# Mutating a minibinder against a cupin type-1 domain-containing protein

Target, a cupin type-1 domain-containing protein: MTVKHAAQVPEEPVSAGRGTTRQVLIGPDEAPNFAMRRFIMQPGGGMPAHTNTVEHEQYVLRGRARIGIGDRVVEVQRDDVVYIPAGTPHWYEVMGDEPFEFICVVPNRPDRVELVDRPAT

Starting minibinder: SEEARRYGREREERMRRNFQEYLRRFREIGRAHGISREEADRYLAGLLRNPANGAVNFEKLMRKVKDKFSPEELAELRRLFRKYIESQPLP

Backbone model:
Amino acid sequence: MTVKHAAQVPEEPVSAGRGTTRQVLIGPDEAPNFAMRRFIMQPGGGMPAHTNTVEHEQYVLRGRARIGIGDRVVEVQRDDVVYIPAGTPHWYEVMGDEPFEFICVVPNRPDRVELVDRPAT
Amino acid sequence: SEEARRYGREREERMRRNFQEYLRRFREIGRAHGISREEADRYLAGLLRNPANGAVNFEKLMRKVKDKFSPEELAELRRLFRKYIESQPLP
């Protein structure tokens, strides 16, 4: 059983992104099936286009961002939810002056990440 | 699960190893071009001190050495940095 405040979890850099940190809120040492992470991307930040071999379930906590998922580009904000199928190219661009923060839940399975070219829009 | 914990540790180790390989090769290439270890570390400072902007600082570094290193050396450094980036837990 785990109960803790997110503020107690260290933010670790994610060098692939711009102004991006991650917190492993509930990791594989605590739970067998899923990892719950919080990503924080500063204004002007984002993440380059990439694929993962695992699916993602995401919940936006704060801020706004433009997200590419496959061939679609959508804008998201607080309380939006996002599903990214395994193998689907995706990228993030923070909008506005607030940090973009979201919960990202993934299965506790090996994840192969590959940087890809951003699809033409 | 034990498999998930092992994967997490192995990912972290691989990420650290890949970053160290990039640093080592940058310093070796720099040395071949007459760049001292201290000067190479000054080029690398942004990556070392501001890892949350690693990709940005990498591109800044590559622009600074664009005319000093050969195209083949630049391509090698990009490949090594990509290997490091792809070992990270991207959302």
């Amino acid at each position: 059983m785990t109960v803790k405040h997110a503020a107690q979890v260290p933010e670790e850099p994610v060098s692939a992104g711009r102004g991006t940190t991650r917190q492993v809120l509930i990791g594989p040492d605590e739970a067998p099936n899923f990892a719950m992470r919080r990503f924080i991307m500063q204004p002007g930040g984002g993440m380059p286009a990439h694929t993962n071999t695992v699916e993602h379930e995401q919940y936006v906590l704060r801020g706004r961002a433009r997200i590419g998922i496959g061939d679609r580009v959508v804008e998201v904000q607080r309380d939006d939810v996002v599903y990214i199928p395994a193998g689907t190219p995706h990228w993030y661009e923070v909008m506005g002056d607030e940090p973009f923060e979201f919960i990202c839940v993934v299965p506790n399975r090996p994840d192969r990440v590959e940087l890809v070219d951003r699809p033409a829009t | 699960s034990e498999e998930a914990r092992r994967y997490g540790r192995e990912r972290e180790e691989r990420m650290r190893r890949n970053f160290q390989e990039y640093l080592r090769r940058f310093r070796e290439i720099g040395r071949a071009h007459g760049i001292s270890r201290e000067e190479a570390d000054r080029y690398l400072a942004g990556l070392l001190r501001n890892p949350a902007n690693g990709a940005v600082n990498f591109e800044k570094l590559m622009r600074k050495v664009k005319d000093k290193f050969s195209p083949e050396e630049l391509a090698e450094l990009r490949r090594l940095f990509r290997k490091y980036i792809e070992s990270q837990p991207l959302p």

All structures and binding effects here were predicted by a model, so experiments might show something different.

## Round 1: arginine in place of Glu12

The predicted outcome of arginine in place of the binder's Glu12 was essentially no change in target engagement. Neither side chain made a steady target contact from this spot in helix 1, which probably explained why reversing the charge mattered so little. The starting design remained the incumbent.

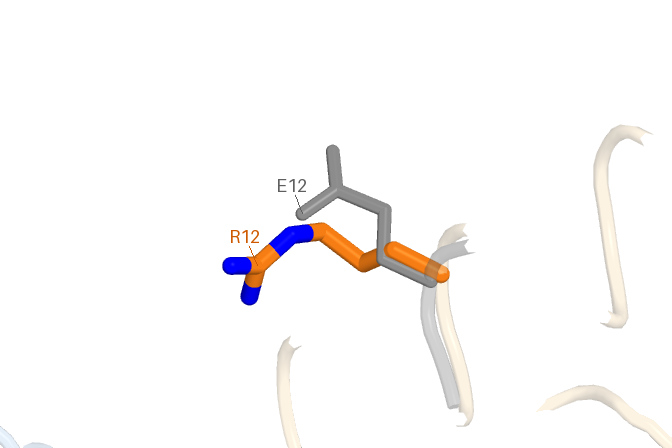
Arginine (orange) in place of binder Glu12 (gray), with no target residue (blue in other close-ups) near enough to draw. In every panel, a dashed line is a polar contact in that particular model; the description keeps to bonds found in a majority of the models.

## Round 2: glutamate in place of Gly8

Introducing this glutamate into the binder raised its predicted affinity, and the variant became the incumbent. Gly8 had made no steady contact from helix 1, whereas Glu8 formed a salt bridge with target Arg22 and rested against target Pro28. Meanwhile, binder Arg11 lost its salt bridge and hydrogen bond to target Asp111 and sat near the like-charged target Arg22. The new contacts, perhaps helped by glutamate's greater helix propensity, apparently outweighed that cost.

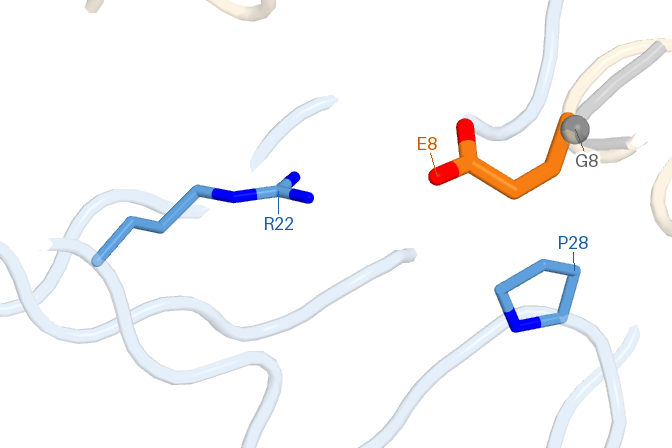
Glutamate in place of Gly8, with target Arg22 and Pro28.

## Round 3: phenylalanine in place of Tyr84, glutamate in place of Gln88

Introduced into the incumbent, these mutations produced a gain in predicted binding, and both were kept. Phe84 in helix 4 still lay against target Ser15, though without tyrosine's hydrogen bond. In the binder's tail, Glu88 preserved glutamine's contacts with target Ser15 and Ala16 and also reached Val14. Binder Ala55 touched target Ala16 as well. A closer fit around this target loop may have helped, but neither mutation was tested alone.

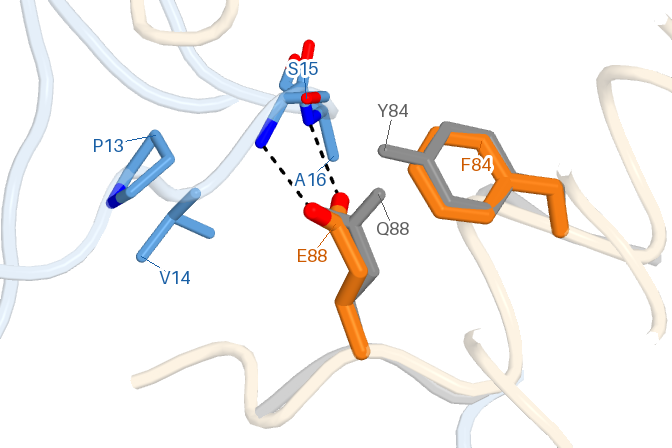
Phenylalanine in place of Tyr84 and glutamate in place of Gln88, with target Pro13 through Ala16.

## Round 4: alanine in place of Arg5

For modelled engagement, the outcome of this truncation was no real change, so the incumbent stayed. Arg5 in helix 1 had leaned on target Pro28 and Asp29, while alanine reached only Asp29. Possibly in compensation, binder Ser1 gained a backbone hydrogen bond with target Pro28. The salt bridge from binder Glu8 to target Arg22, which came and went between models, also reappeared.

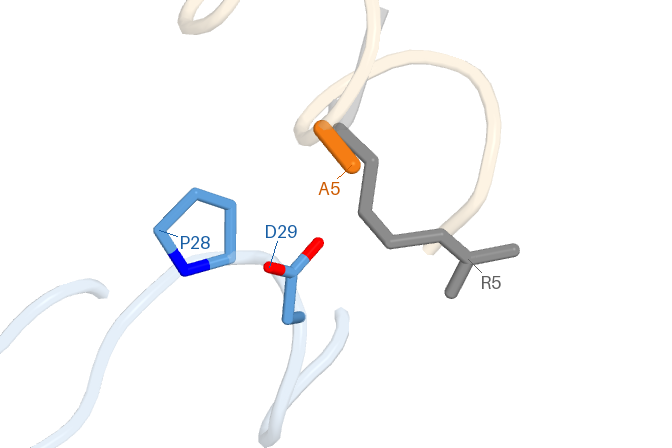
Alanine in place of Arg5, with target Pro28 and Asp29.

## Round 5: leucine in place of Ala52, aspartate in place of Asn53

Putting this pair into the binder's central loop lowered its predicted affinity, and it was dropped. Ala52 had hydrogen-bonded, backbone to backbone, with target Gly19 and Thr20. Leucine touched those residues and target Pro13 but lost the bonds, while Asp53 kept asparagine's bond to the Gly19 backbone. Packing may have been a poor substitute for backbone pairing, although the added charge could also have hurt.

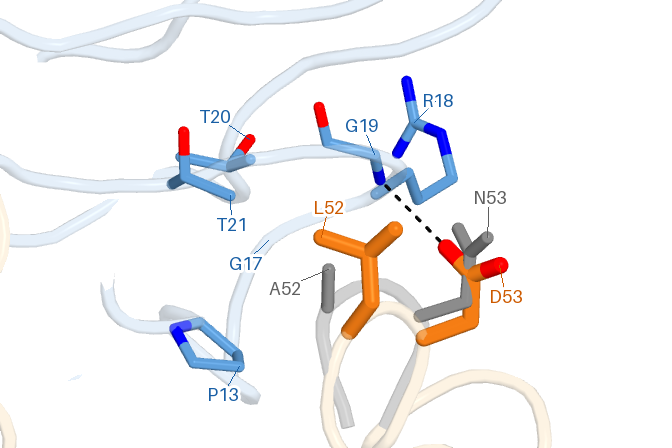
Leucine in place of Ala52 and aspartate in place of Asn53, with target Pro13 and Gly17 through Thr21.

## Round 6: tyrosine in place of Pro51, tryptophan in place of Val56, lysine in place of Arg82

In the incumbent, these mutations produced a large loss in computed binding, and none was retained. Each position changed partners. Binder residue 51 went from target Pro13 and Ser15 to Pro110, residue 56 in helix 3 from target Arg18 to Asn108, and residue 82 in helix 4 from target Leu115 to Val24. The binder had docked differently, perhaps because the original arrangement could not accommodate the bulky rings.

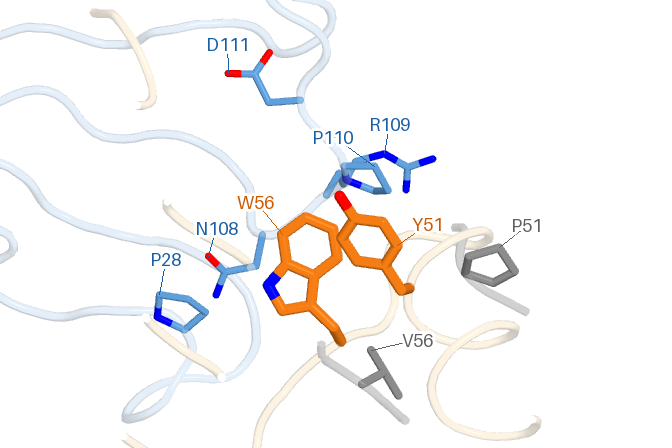
Tyrosine in place of Pro51 and tryptophan in place of Val56, with the old binder overlaid on the new pose near target Pro28 and Asn108 through Asp111.

## Round 7: arginine in place of Glu12, revisited

The predicted outcome of this mutation in the updated binder was again no appreciable change, and it was left out. Unlike the glutamate it replaced, Arg12 now reached the target's own Glu12 and formed a salt bridge. It also approached target Arg22, so attraction and repulsion may have cancelled.

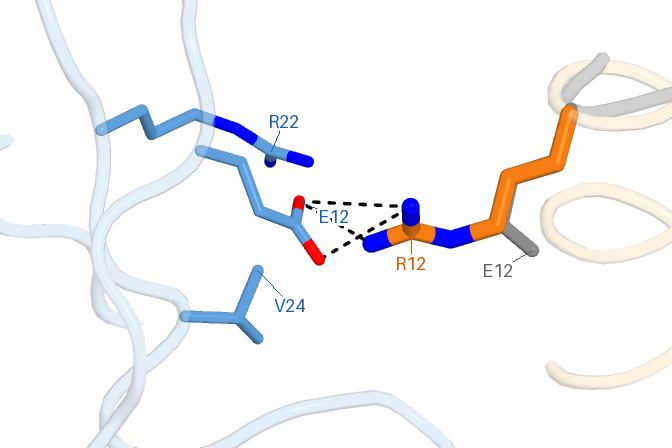
Arginine in place of binder Glu12, with target Glu12, Arg22 and Val24.

## Round 8: proline in place of Ala4, arginine in place of Glu12, tryptophan in place of Phe81

Introducing all three into the binder raised its expected affinity, making this the incumbent. Pro4 touched target Asn108 as alanine had, from the start of helix 1, where proline is generally tolerated. Arg12 again sat by target Glu12 and Arg22. In helix 4, the larger Trp81 reached target Ser15, whereas phenylalanine had lacked a steady contact.

Binder Ala52 also gained contact with target Pro13, and binder Ala55 traded target Ala16 for packing and a backbone hydrogen bond with Gly17. Binder Ile85 let go of target Ser15. Since Arg12 alone had been neutral, the gain probably required at least one of the other mutations.

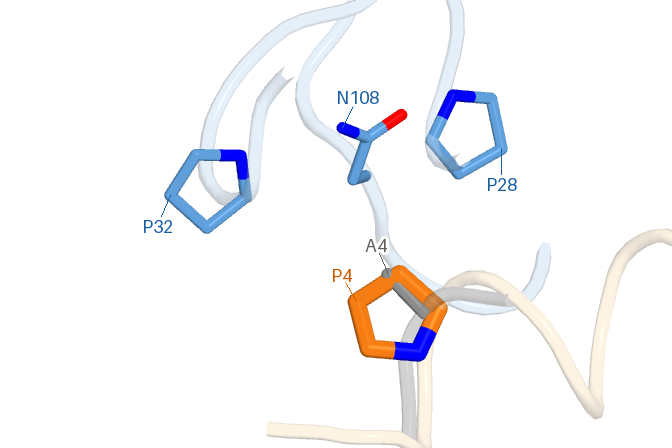
Proline in place of Ala4, with target Pro28, Pro32 and Asn108.

## Round 9: valine in place of Ile85

Placed in the incumbent, valine produced no net change in predicted binding, so isoleucine stayed. Both residues nestled against target Ala16 and Leu115 from helix 4, suggesting that the smaller beta-branched side chain covered this nonpolar patch adequately.

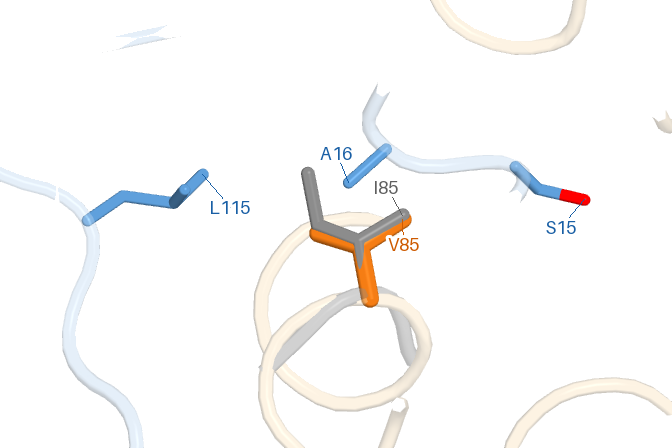
Valine in place of Ile85, with target Ser15, Ala16 and Leu115.

## Round 10: methionine in place of Pro51

The outcome of this single mutation was a large loss in modelled engagement, and it was rejected. Binder Pro51 had sat against target Pro13 and hydrogen-bonded through its backbone to target Ser15, but methionine only grazed them. Next door, binder Ala52 lost both its contact with target Pro13 and its backbone bonds to Gly19 and Thr20. New contacts elsewhere did not make up the difference. Proline's rigid ring probably held the loop in a shape that matched the target.

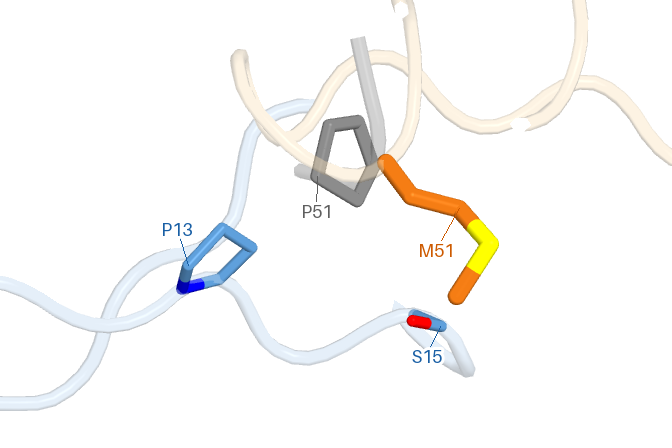
Methionine in place of Pro51, with target Pro13 and Ser15.

## Round 11: phenylalanine in place of Arg5, proline in place of Glu8, aspartate in place of Glu88

Adding this set to the binder lowered its computed affinity, and the incumbent held. Phe5 kept target Pro28 but lost Asp29, while Pro8 touched both, and binder Pro4 left target Asn108. The shorter Asp88 gave up target Val14, Ser15 and Ala16 for a salt bridge with Arg22. Releasing that loop and putting proline inside helix 1 were both plausible costs.

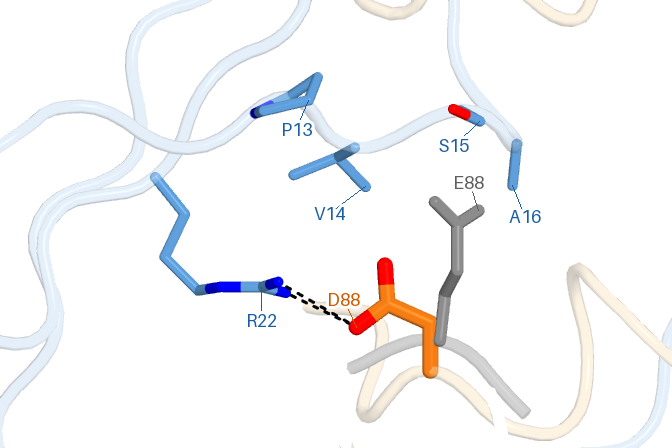
Aspartate in place of Glu88, with target Pro13 through Ala16 and Arg22.

## Round 12: isoleucine in place of Glu86

Introduced into the incumbent's helix 4, isoleucine left predicted binding about level and was not adopted. Glu86 had touched target Val113 and Glu114 and hydrogen-bonded to the Leu115 backbone. Isoleucine lost that bond but lay against target Val113 and Leu115, apparently an even trade of polar for hydrophobic contact.

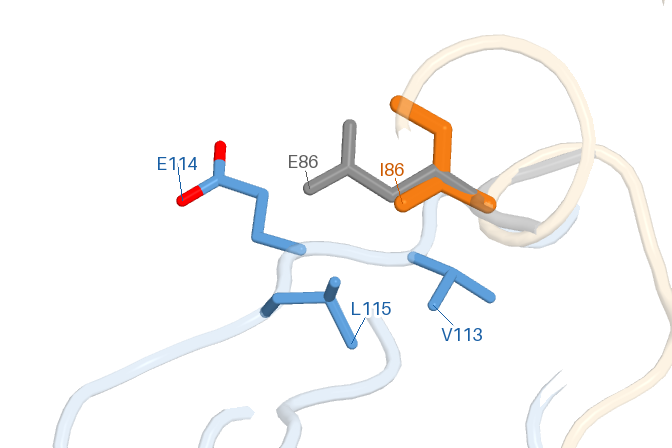
Isoleucine in place of Glu86, with target Val113, Glu114 and Leu115.

## Round 13: alanine in place of Pro4, glutamate in place of Arg12, glutamine in place of Glu88

The predicted result of these reversions was a loss of engagement, so they were discarded. Ala4 still touched target Asn108, but binder residue 12 lost its salt bridge and Gln88 no longer reached target Val14. Binder Trp81 also slipped off target Ser15. This supported the incumbent's residues as a group without showing which mattered most.

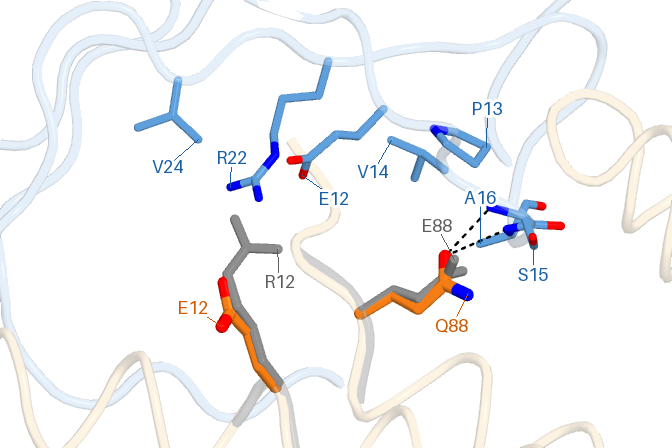
Glutamate in place of Arg12 and glutamine in place of Glu88, with target Glu12 through Ala16 and Arg22.

## Round 14: asparagine in place of Pro4, asparagine in place of Ala52, serine in place of Pro91

Introducing these into the binder sharply lowered its predicted affinity, and none was kept. Both asparagines preserved the earlier contacts. The binder's terminal Pro91 had occupied a pocket lined by target Phe39, Met47, Tyr92 and Phe102, with its backbone bonded to target His50 and His90. Serine retained all this and added a hydrogen bond to Tyr92.

Those contacts did not explain the drop. A small, flexible, polar residue may have suited the largely hydrophobic pocket poorly, and binder Ala55 also lost its hold on target Gly17.

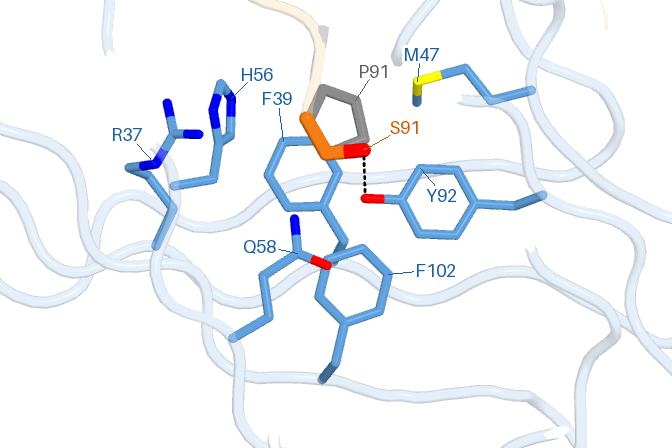
Serine in place of Pro91, with target Phe39, Met47, Tyr92 and Phe102.

## Round 15: asparagine in place of Pro51, leucine in place of Ile85

In the incumbent, this pair produced a loss in expected binding and was set aside. Leu85 kept target Ala16 and Leu115 and added Ser15. Asn51, however, scarcely brushed proline's partners, target Pro13 and Ser15, and binder Ala52 and Ala55 lost target Pro13 and Gly17, respectively. Given round 10, removing Pro51 seemed the likelier cause.

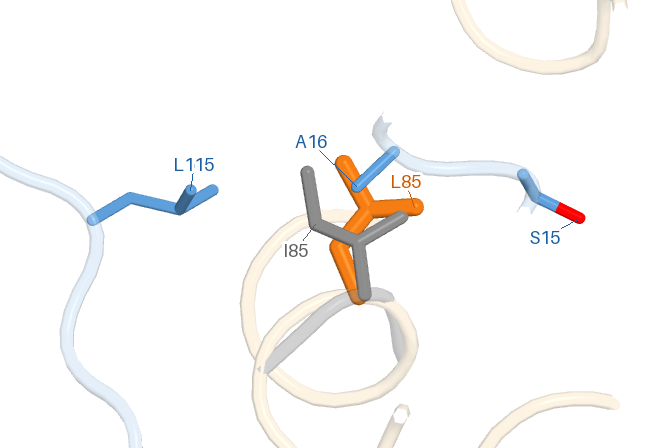
Leucine in place of Ile85, with target Ser15, Ala16 and Leu115.

## Round 16: isoleucine in place of Arg5, tyrosine in place of Ala52, asparagine in place of Pro91

The outcome for computed engagement was a large loss, leaving the incumbent unchanged. Ile5 kept arginine's contacts. Tyr52 touched target Thr21 but gave up Pro13 and the backbone pairing with Gly19 and Thr20. Asn91 stayed in the pocket and added hydrogen bonds to target Gln58 and Tyr92. Bulk in the binder's loop and the cost of burying a polar amide could both have contributed.

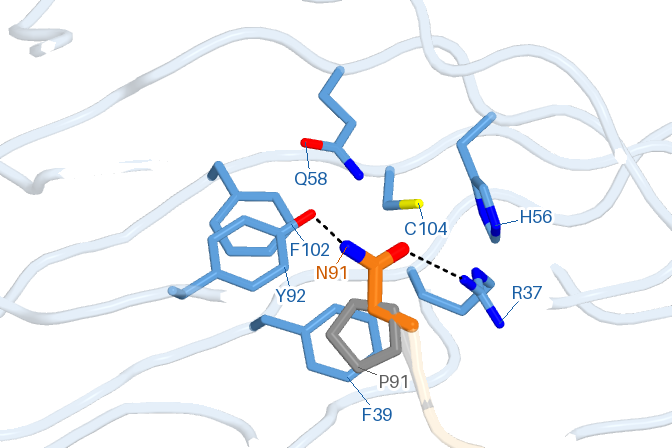
Asparagine in place of Pro91, with target Phe39, Gln58, Tyr92 and Phe102.

## Round 17: glutamine in place of Ile85, asparagine in place of Glu88

Bringing these amides into the binder lowered its modelled affinity, and both were dropped. Gln85 added a hydrogen bond to the target Ala16 backbone but put a polar group on the patch isoleucine had covered. Asn88 kept the bonds to the target backbone while its packing shifted from target Val14 and Ser15 to Ala16. Binder Trp81 lost target Ser15 too, so poorer packing may have outweighed the extra bond.

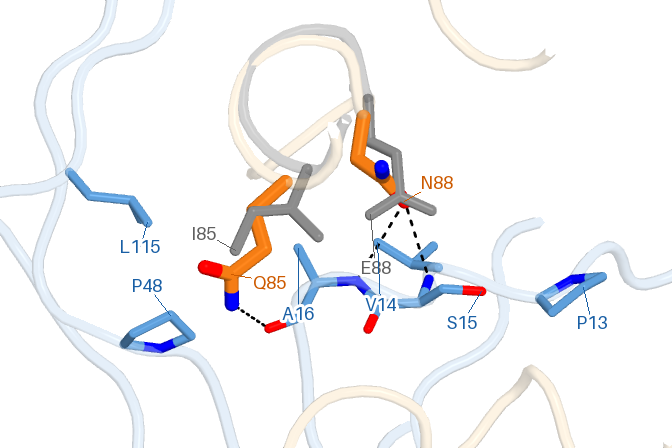
Glutamine in place of Ile85 and asparagine in place of Glu88, with target Pro13 through Ala16 and Leu115.

## Round 18: methionine in place of Tyr7, leucine in place of Pro91

Introduced into the incumbent, these produced a steep loss in predicted binding and were rejected. Met7 in helix 1 kept target Pro110 and added Arg109. Leu91 additionally reached target Met41, but its backbone bond switched from target His50 to His56. Binder Arg5, Ala55 and Trp81 all lost contacts. The larger leucine may have displaced the tail, although its effect was not separated from methionine's.

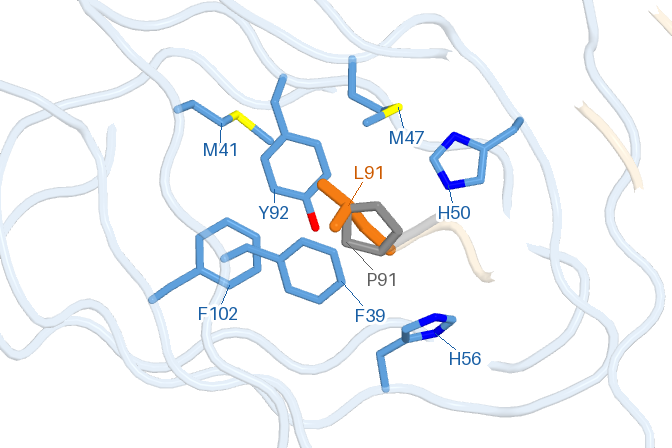
Leucine in place of Pro91, with target Phe39, Met41, His50 and His56.

## Round 19: histidine in place of Ala55, alanine in place of Pro91

The predicted outcome of this pair was weaker engagement, and the incumbent stood. His55 in helix 3 kept the backbone bond to target Ser15 but exchanged its Gly17 contacts for packing against Ala16, and binder Ala52 lost target Pro13. Ala91 retained proline's partners with less surface and rigidity. Either crowding at the target loop or a looser pocket fit could have been responsible.

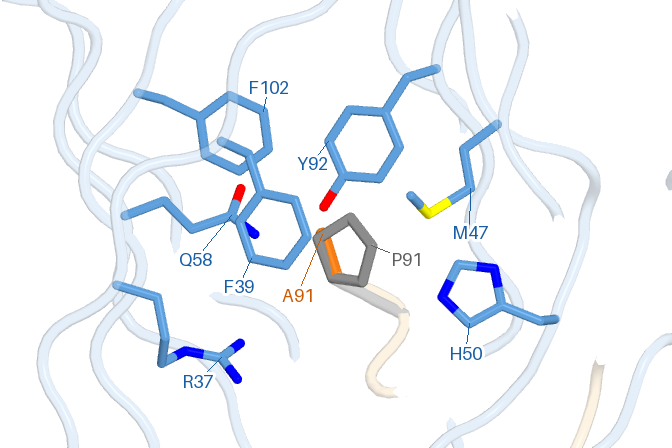
Alanine in place of Pro91, with target Phe39, Met47, Tyr92 and Phe102.

## The final design and what the predictions favored

The best design overall came from round 8: SEEPRRYERERRERMRRNFQEYLRRFREIGRAHGISREEADRYLAGLLRNPANGAVNFEKLMRKVKDKFSPEELAELRRLWRKFIESEPLP

It carried Pro4, Glu8, Arg12, Trp81, Phe84 and Glu88. Its predicted binding was far better than the starting design's, and its interface was modelled with confidence.

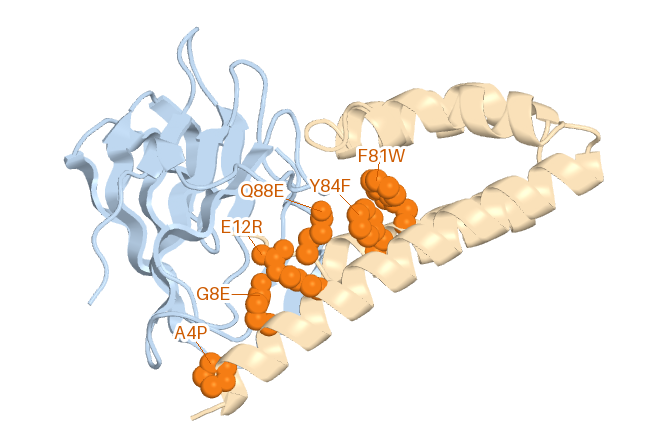
The final complex, with the target pale blue, the binder pale orange and side chains that differ from the start as orange spheres.

The predictions favored a close fit around the target stretch from Pro13 to Thr20. Binder Pro51 had the clearest support, since replacing it alone was very costly. Small residues at binder positions 52 and 55 appeared to suit backbone pairing there. Binder Trp81, Phe84 and Glu88 gathered around target Ser15, though each arrived alongside other mutations. Binder position 85 accepted isoleucine or valine, and position 86 glutamate or isoleucine.

At the binder's tail, the models favored proline at position 91 in the target's aromatic pocket, beside Leu90, which was never varied. Every design that replaced Pro91 fared worse, but all carried other mutations too. In helix 1, glutamate beat glycine at position 8, position 5 tolerated alanine, and arginine at position 12 did little alone.

The predictions argued against replacing either Pro51 or Pro91 and, more tentatively, against bulk at binder positions 52, 55 and 56, a polar residue at 85, or a shorter side chain at 88. Extra hydrogen bonds did not rescue designs that gave up shape and packing.